The site on the YfcL protein posed a problem of mixed chemistry. Its largely helical surface set leucines and methionines, which favor burial, among acidic and other polar side chains, which need water or a hydrogen-bonding partner. An antibody Fv had to accommodate both.

Target sequence: MKNTLKSIQYGMLDCIEGEEEPAYTADDVTACITLLLEFMSTMESSEQTITTSTDHVDTLIVSLNTLNEECHNDLIAADEREEIRQFIEKVLLSAQVEMTMAVWPE

Starting Fv: VH: EVQLVQSGAEVKKPGASVKVSCKASGYNFRVSVIHWVRQAPGQGLEWIGGILPFTRTAYYRRKFQGRVTMTADTSTSTVYMELSSLRSEDTAVYYCARSEFLDGSNGLYLLYWGQGTLVTVSS VL: DVQVTQSPSSLSASVGDRVTITCRSSQSVSFLSDFSSLSWYLHKPGKAPQLLIYDVSNRLSGVPDRFSGSGSGTDFTLTISSLQPEDFATYYCLQSNFTTFTFGQGTKVEIK

Modelled complex:
Amino acid sequence: MKNTLKSIQYGMLDCIEGEEEPAYTADDVTACITLLLEFMSTMESSEQTITTSTDHVDTLIVSLNTLNEECHNDLIAADEREEIRQFIEKVLLSAQVEMTMAVWPE
Amino acid sequence: EVQLVQSGAEVKKPGASVKVSCKASGYNFRVSVIHWVRQAPGQGLEWIGGILPFTRTAYYRRKFQGRVTMTADTSTSTVYMELSSLRSEDTAVYYCARSEFLDGSNGLYLLYWGQGTLVTVSS
Amino acid sequence: DVQVTQSPSSLSASVGDRVTITCRSSQSVSFLSDFSSLSWYLHKPGKAPQLLIYDVSNRLSGVPDRFSGSGSGTDFTLTISSLQPEDFATYYCLQSNFTTFTFGQGTKVEIK
């Protein structure tokens, strides 16, 4: 999971490297990674059910969508959504929760 | 330069509440967790909890759940810790501290600390 | 809850002595193990705690090289190779993940 987070982080930073008018900043990337770390830590902190895990995923997705809207939807595009979805599923698997993440609503 | 500046000392009676502030500067306030750590006289350091200002999400040590509330005000770059139902054992110096993302770490250590706020709970 | 135990609780030493402090954490089931760490802090009365060692063995810039950290799994060590007058203080280990932080009870290093 650490490698997946680094892949997401470095991919987002690479997209703005050297840009005169970047669509988002390094601080926005840090905010995204912080939300993913918060999700991981929440899932680790107690035993989870399908219901509690669904609530945690929904909370994460709402926060990510809010951040992305502040970045004019340029921080998290299709490639980033797929990487983040893979990260979420790895966390759910590690927490021994057998669920498939719902479609990421825009 | 990162700085965390805390509010001044407080004297409270048992059963009251105290609210300590920690004003941050020199970094993007929204993206780093601010933690609260205390030390009672003759005791060790004790982590109380932390808050992520972006989401206003707080995490509390189980011992303090139900008595502590952490909030953040992004307009003033200030976090607050409120501890209620005070008892004499809550007499301590309270520190705020920032999680660090240096060298690819994931916010796992506390480099920058506030100066501390003495809270005295006495009859 | 993660529990962290330091040994010894206190020690007396002279300038020039080699000091060794150990920290043992309870193992928790964590799918975030790559994101958990152990760090070491120095604390003097009237001052905020100071970070010395992060990620088990990495010395913070400006920390003298007489301080070193080591360990893995549940057992960790802080070593001061030659104690100096400014090193008399209380030392804490901290086991952390992103949202849960647990200090050891501390080790007071006193002048002999």

All structures and binding outcomes here were computed, not measured. Binder residues are marked HC (heavy chain) or LC (light chain), unmarked residues belong to the target, and numbering is sequential along each chain. Each round tested one substitution on the incumbent, the best design so far.

## Round 1: HC N28Y

HC N28, in CDR-H1, rested against target D27. Relative to the incumbent, HC N28Y was predicted to bind worse and was dropped. Tyrosine still touched only D27, so the ring apparently added bulk without finding another partner.

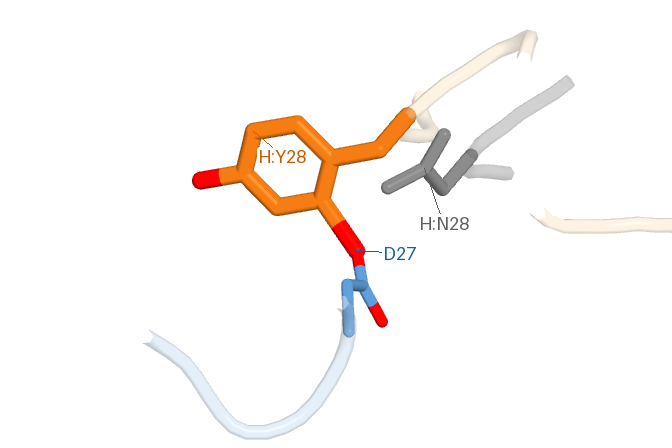
HC N28Y beside target D27, with the old side chain gray, the new one orange and target residues blue. In every panel, a dashed line is a polar contact in that particular model; the description keeps to bonds found in a majority of the models.

## Round 2: HC V31A

HC V31, also in CDR-H1, lay against target A31. Set against the incumbent, the HC V31A variant bound far tighter in the prediction and replaced it. Alanine touched both D27 and target A31. New hydrogen bonds linked HC N28 to D27 and D28, and the HC S105 backbone to K6, suggesting that the smaller side chain let the loops settle closer.

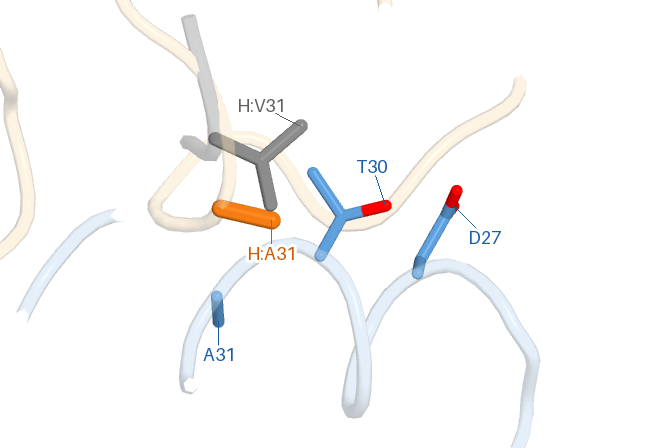
HC V31A with target D27, T30 and A31.

## Round 3: LC F98T

In CDR-L3, LC F98 covered T34, L37, E38 and S41. Given LC F98T, modelled binding dropped sharply, and the incumbent stayed. Threonine reached only M40 and S41. Its short side chain probably could not replace a ring spanning successive helical turns, despite some new heavy-chain contacts.

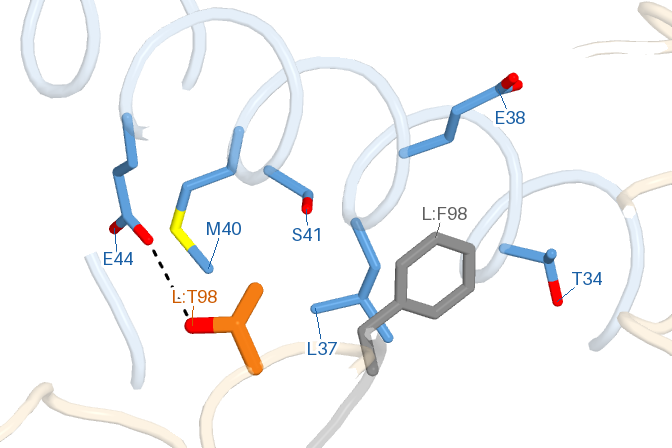
LC F98T with target T34, L37, E38, M40, S41 and E44.

## Round 4: HC N28Y

With HC A31 in place, HC N28 touched D27, bonded to it through the backbone, and hydrogen-bonded to D28. On this prediction, HC N28Y made binding weaker, so it was set aside. Tyrosine kept the backbone bond but traded D28 for E70, while HC A31 lost contact with D27. In both backgrounds, the compact amide seemed the better fit.

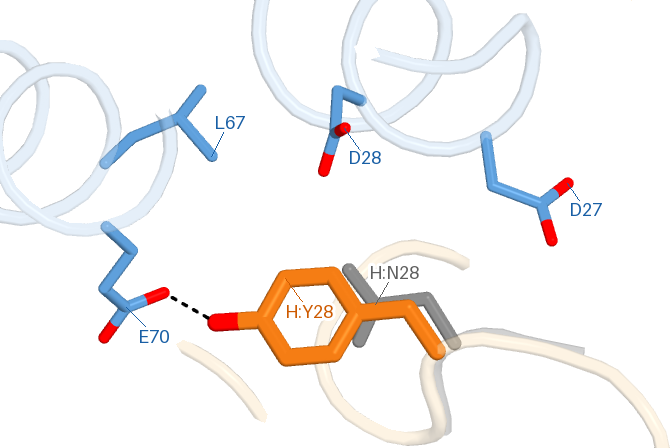
HC N28Y with target D27, D28, L67 and E70.

## Round 5: LC T99Y

LC T99, in CDR-L3, only grazed S41. LC T99Y appeared to impair predicted binding severely and was not kept. Tyrosine hydrogen-bonded to the T34 backbone and met L37 and E38, but LC F98 lost T34 and HC A31 lost D27. The new ring may have competed for surface that its neighbor already used.

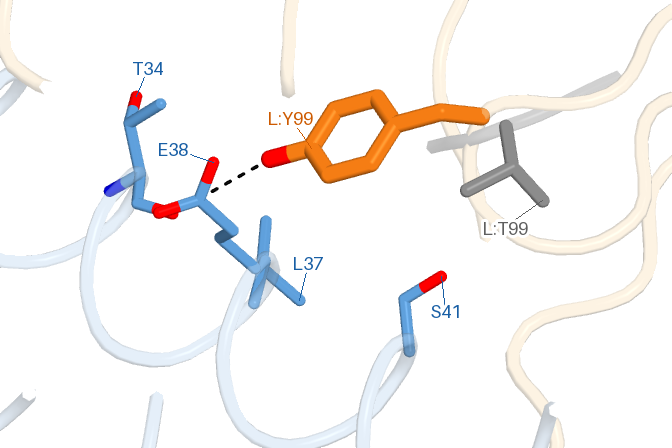
LC T99Y with target T34, L37, E38 and S41.

## Round 6: LC F98Y

LC F98Y added a hydroxyl to the ring lying across T34, L37, E38 and S41. Computed binding moved downward, and phenylalanine stayed. Tyrosine retained those partners, although HC Y59 no longer leaned on E38. The hydroxyl was perhaps costly to bury, while keeping the ring would explain why it fared less badly than threonine.

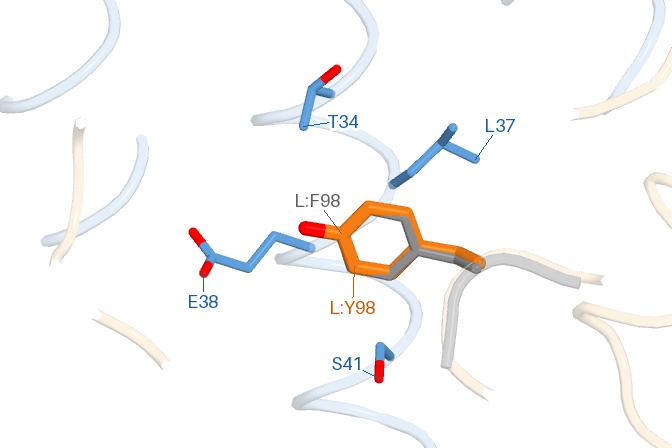
LC F98Y with target T34, L37, E38 and S41.

## Round 7: HC F54T

HC F54, in CDR-H2, nestled among L35, S63, T66 and L67. Compared with the incumbent, HC F54T was expected to bind far worse and was rejected. The variant could not be placed reliably on the target, so its contacts were unknown. Removing the ring plausibly cost a hydrophobic anchor.

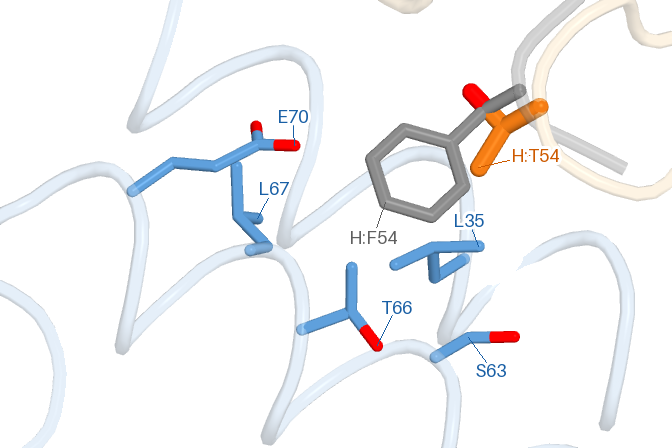
HC F54T with target L35, S63, T66, L67 and E70.

## Round 8: HC L52F

Nearby in CDR-H2, HC L52 touched T34. The HC L52F variant was modelled as binding tighter than the incumbent and took its place. Phenylalanine kept T34 and extended to L35. The added nonpolar contact probably outweighed the loss of the hydrogen bond between HC N28 and D28.

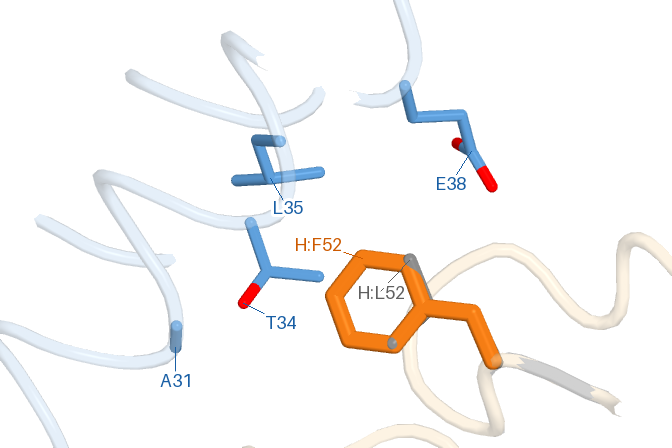
HC L52F with target A31, T34, L35 and E38.

## Round 9: HC N106V

HC N106, in CDR-H3, lay against K2 and hydrogen-bonded to it. With HC N106V, predicted binding rose, giving a new incumbent. Valine gave up that bond but contacted K2, L5 and K6, likely suiting the leucine and the lysines' hydrocarbon stems. HC R98 also gained a salt bridge to D27, and the HC S105 backbone bond moved from K6 to Q9.

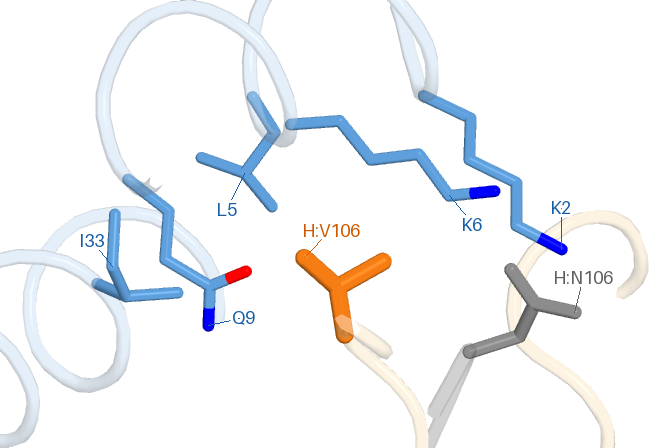
HC N106V with target K2, L5, K6, Q9 and I33.

## Round 10: HC V33L

HC V33, in CDR-H1, made only glancing contact with T34. By this prediction, HC V33L left binding about the same, so valine stayed. Leucine also just brushed T34. Although HC A31 picked up contact with target A31, the longer side chain itself seemed to bury little more.

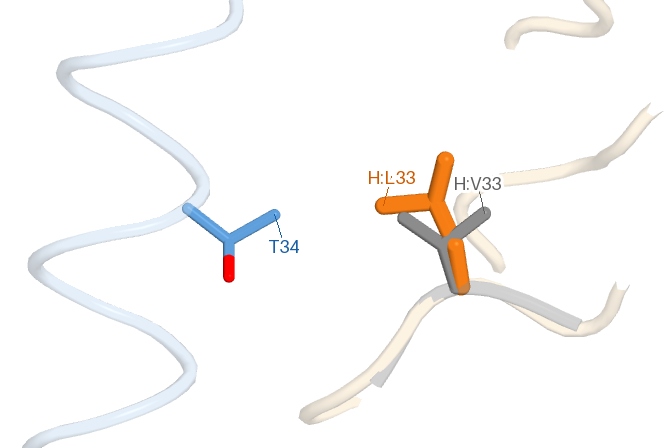
HC V33L with target T34.

## Round 11: LC L32F

In CDR-L1, LC L32 sat against M40 and S41. LC L32F appeared to have little effect on computed binding and was not carried forward. Phenylalanine added L37 and HC T57 came against E38, but LC S30 lost its hydrogen bond to E44. The gains and the loss may have cancelled.

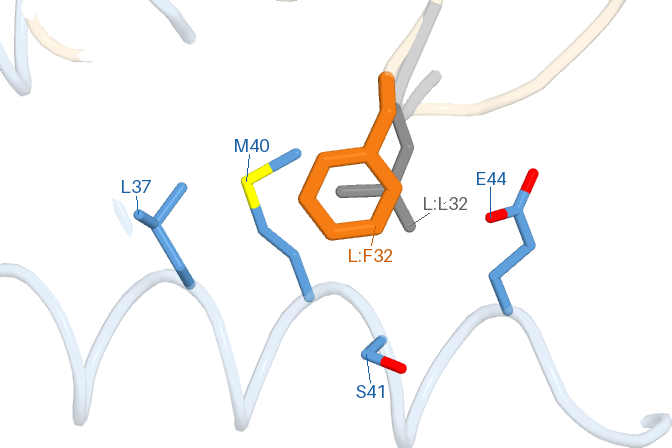
LC L32F with target L37, M40, S41 and E44.

## Round 12: HC T57L

HC T57, in CDR-H2, scarcely reached E38. For HC T57L, predicted binding showed no clear movement, and the incumbent held. Leucine made fuller contact with E38, but a nonpolar group beside a charged one presumably earned little.

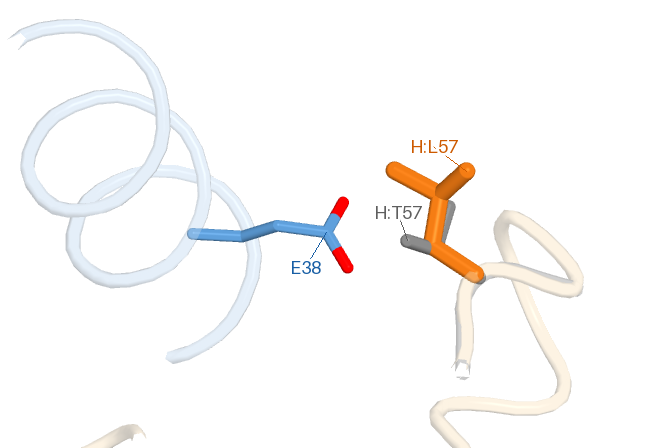
HC T57L with target E38.

## Round 13: LC F31L

LC F31, in CDR-L1, contacted M40, M43, E44 and S94. Relative to the incumbent, LC F31L was expected to bind about equally, and phenylalanine remained. Leucine lost M43 but held the rest, suggesting that nonpolar bulk mattered more here than aromaticity.

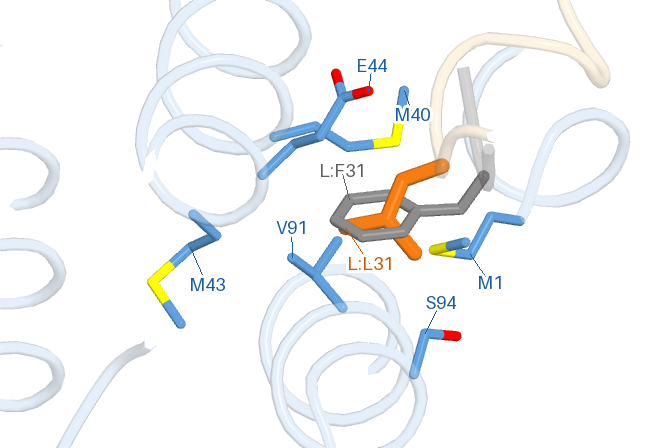
LC F31L with target M1, M40, M43, E44, V91 and S94.

## Round 14: HC T57H

HC T57H put histidine where threonine had skimmed E38. Variant and incumbent bound about the same in the model, so threonine was retained. Histidine lay against E38 and hydrogen-bonded to it, but that bond may only have replaced one to water.

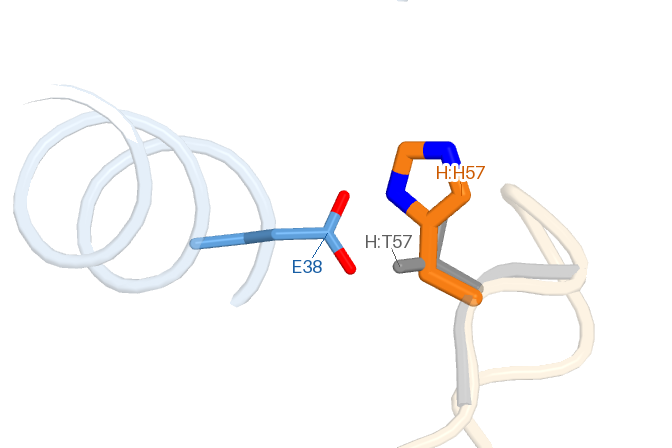
HC T57H with target E38.

## What the predictions favored

The best design carried HC V31A + HC L52F + HC N106V. It had a confidently modelled interface and was predicted to bind far better than the start.

Final Fv: VH: EVQLVQSGAEVKKPGASVKVSCKASGYNFRASVIHWVRQAPGQGLEWIGGIFPFTRTAYYRRKFQGRVTMTADTSTSTVYMELSSLRSEDTAVYYCARSEFLDGSVGLYLLYWGQGTLVTVSS VL: DVQVTQSPSSLSASVGDRVTITCRSSQSVSFLSDFSSLSWYLHKPGKAPQLLIYDVSNRLSGVPDRFSGSGSGTDFTLTISSLQPEDFATYYCLQSNFTTFTFGQGTKVEIK

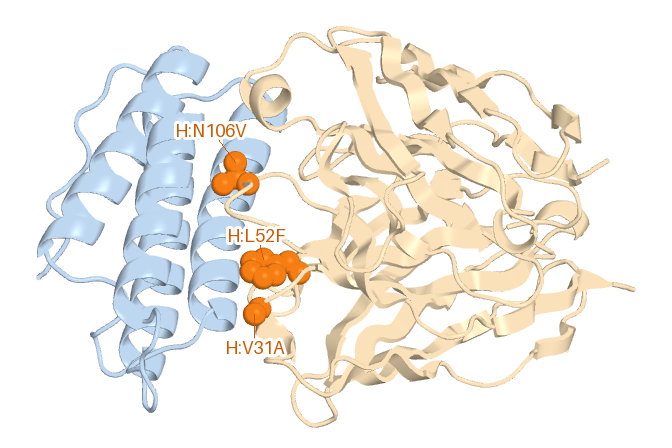
The whole final complex, with the target pale blue, the binder pale orange and side chains that differ from the start as orange spheres.

The predictions favored phenylalanine at HC 52 and HC 54, around L35, and at LC 98, over the stretch from T34 to S41. They preferred a small side chain at HC 31, a compact amide at HC 28 and nonpolar valine at HC 106. LC F31, LC L32, LC F35 and HC F101 completed the hydrophobic face, although the last two were never varied.

Polar contacts, also untested, included salt bridges from HC R30 to E70 and HC R98 to D27, and hydrogen bonds from HC T55 and HC Y59 to E38 and from LC S30 to E44. HC 33, HC 57, LC 31 and LC 32 tolerated the substitutions tried without benefiting.

The models argued against shrinking HC F54 or LC F98 to threonine, and against tyrosine at HC 28, LC 98 or LC 99. Overall, they favored nonpolar side chains sized to the available space over larger ones that offered a new hydrogen bond.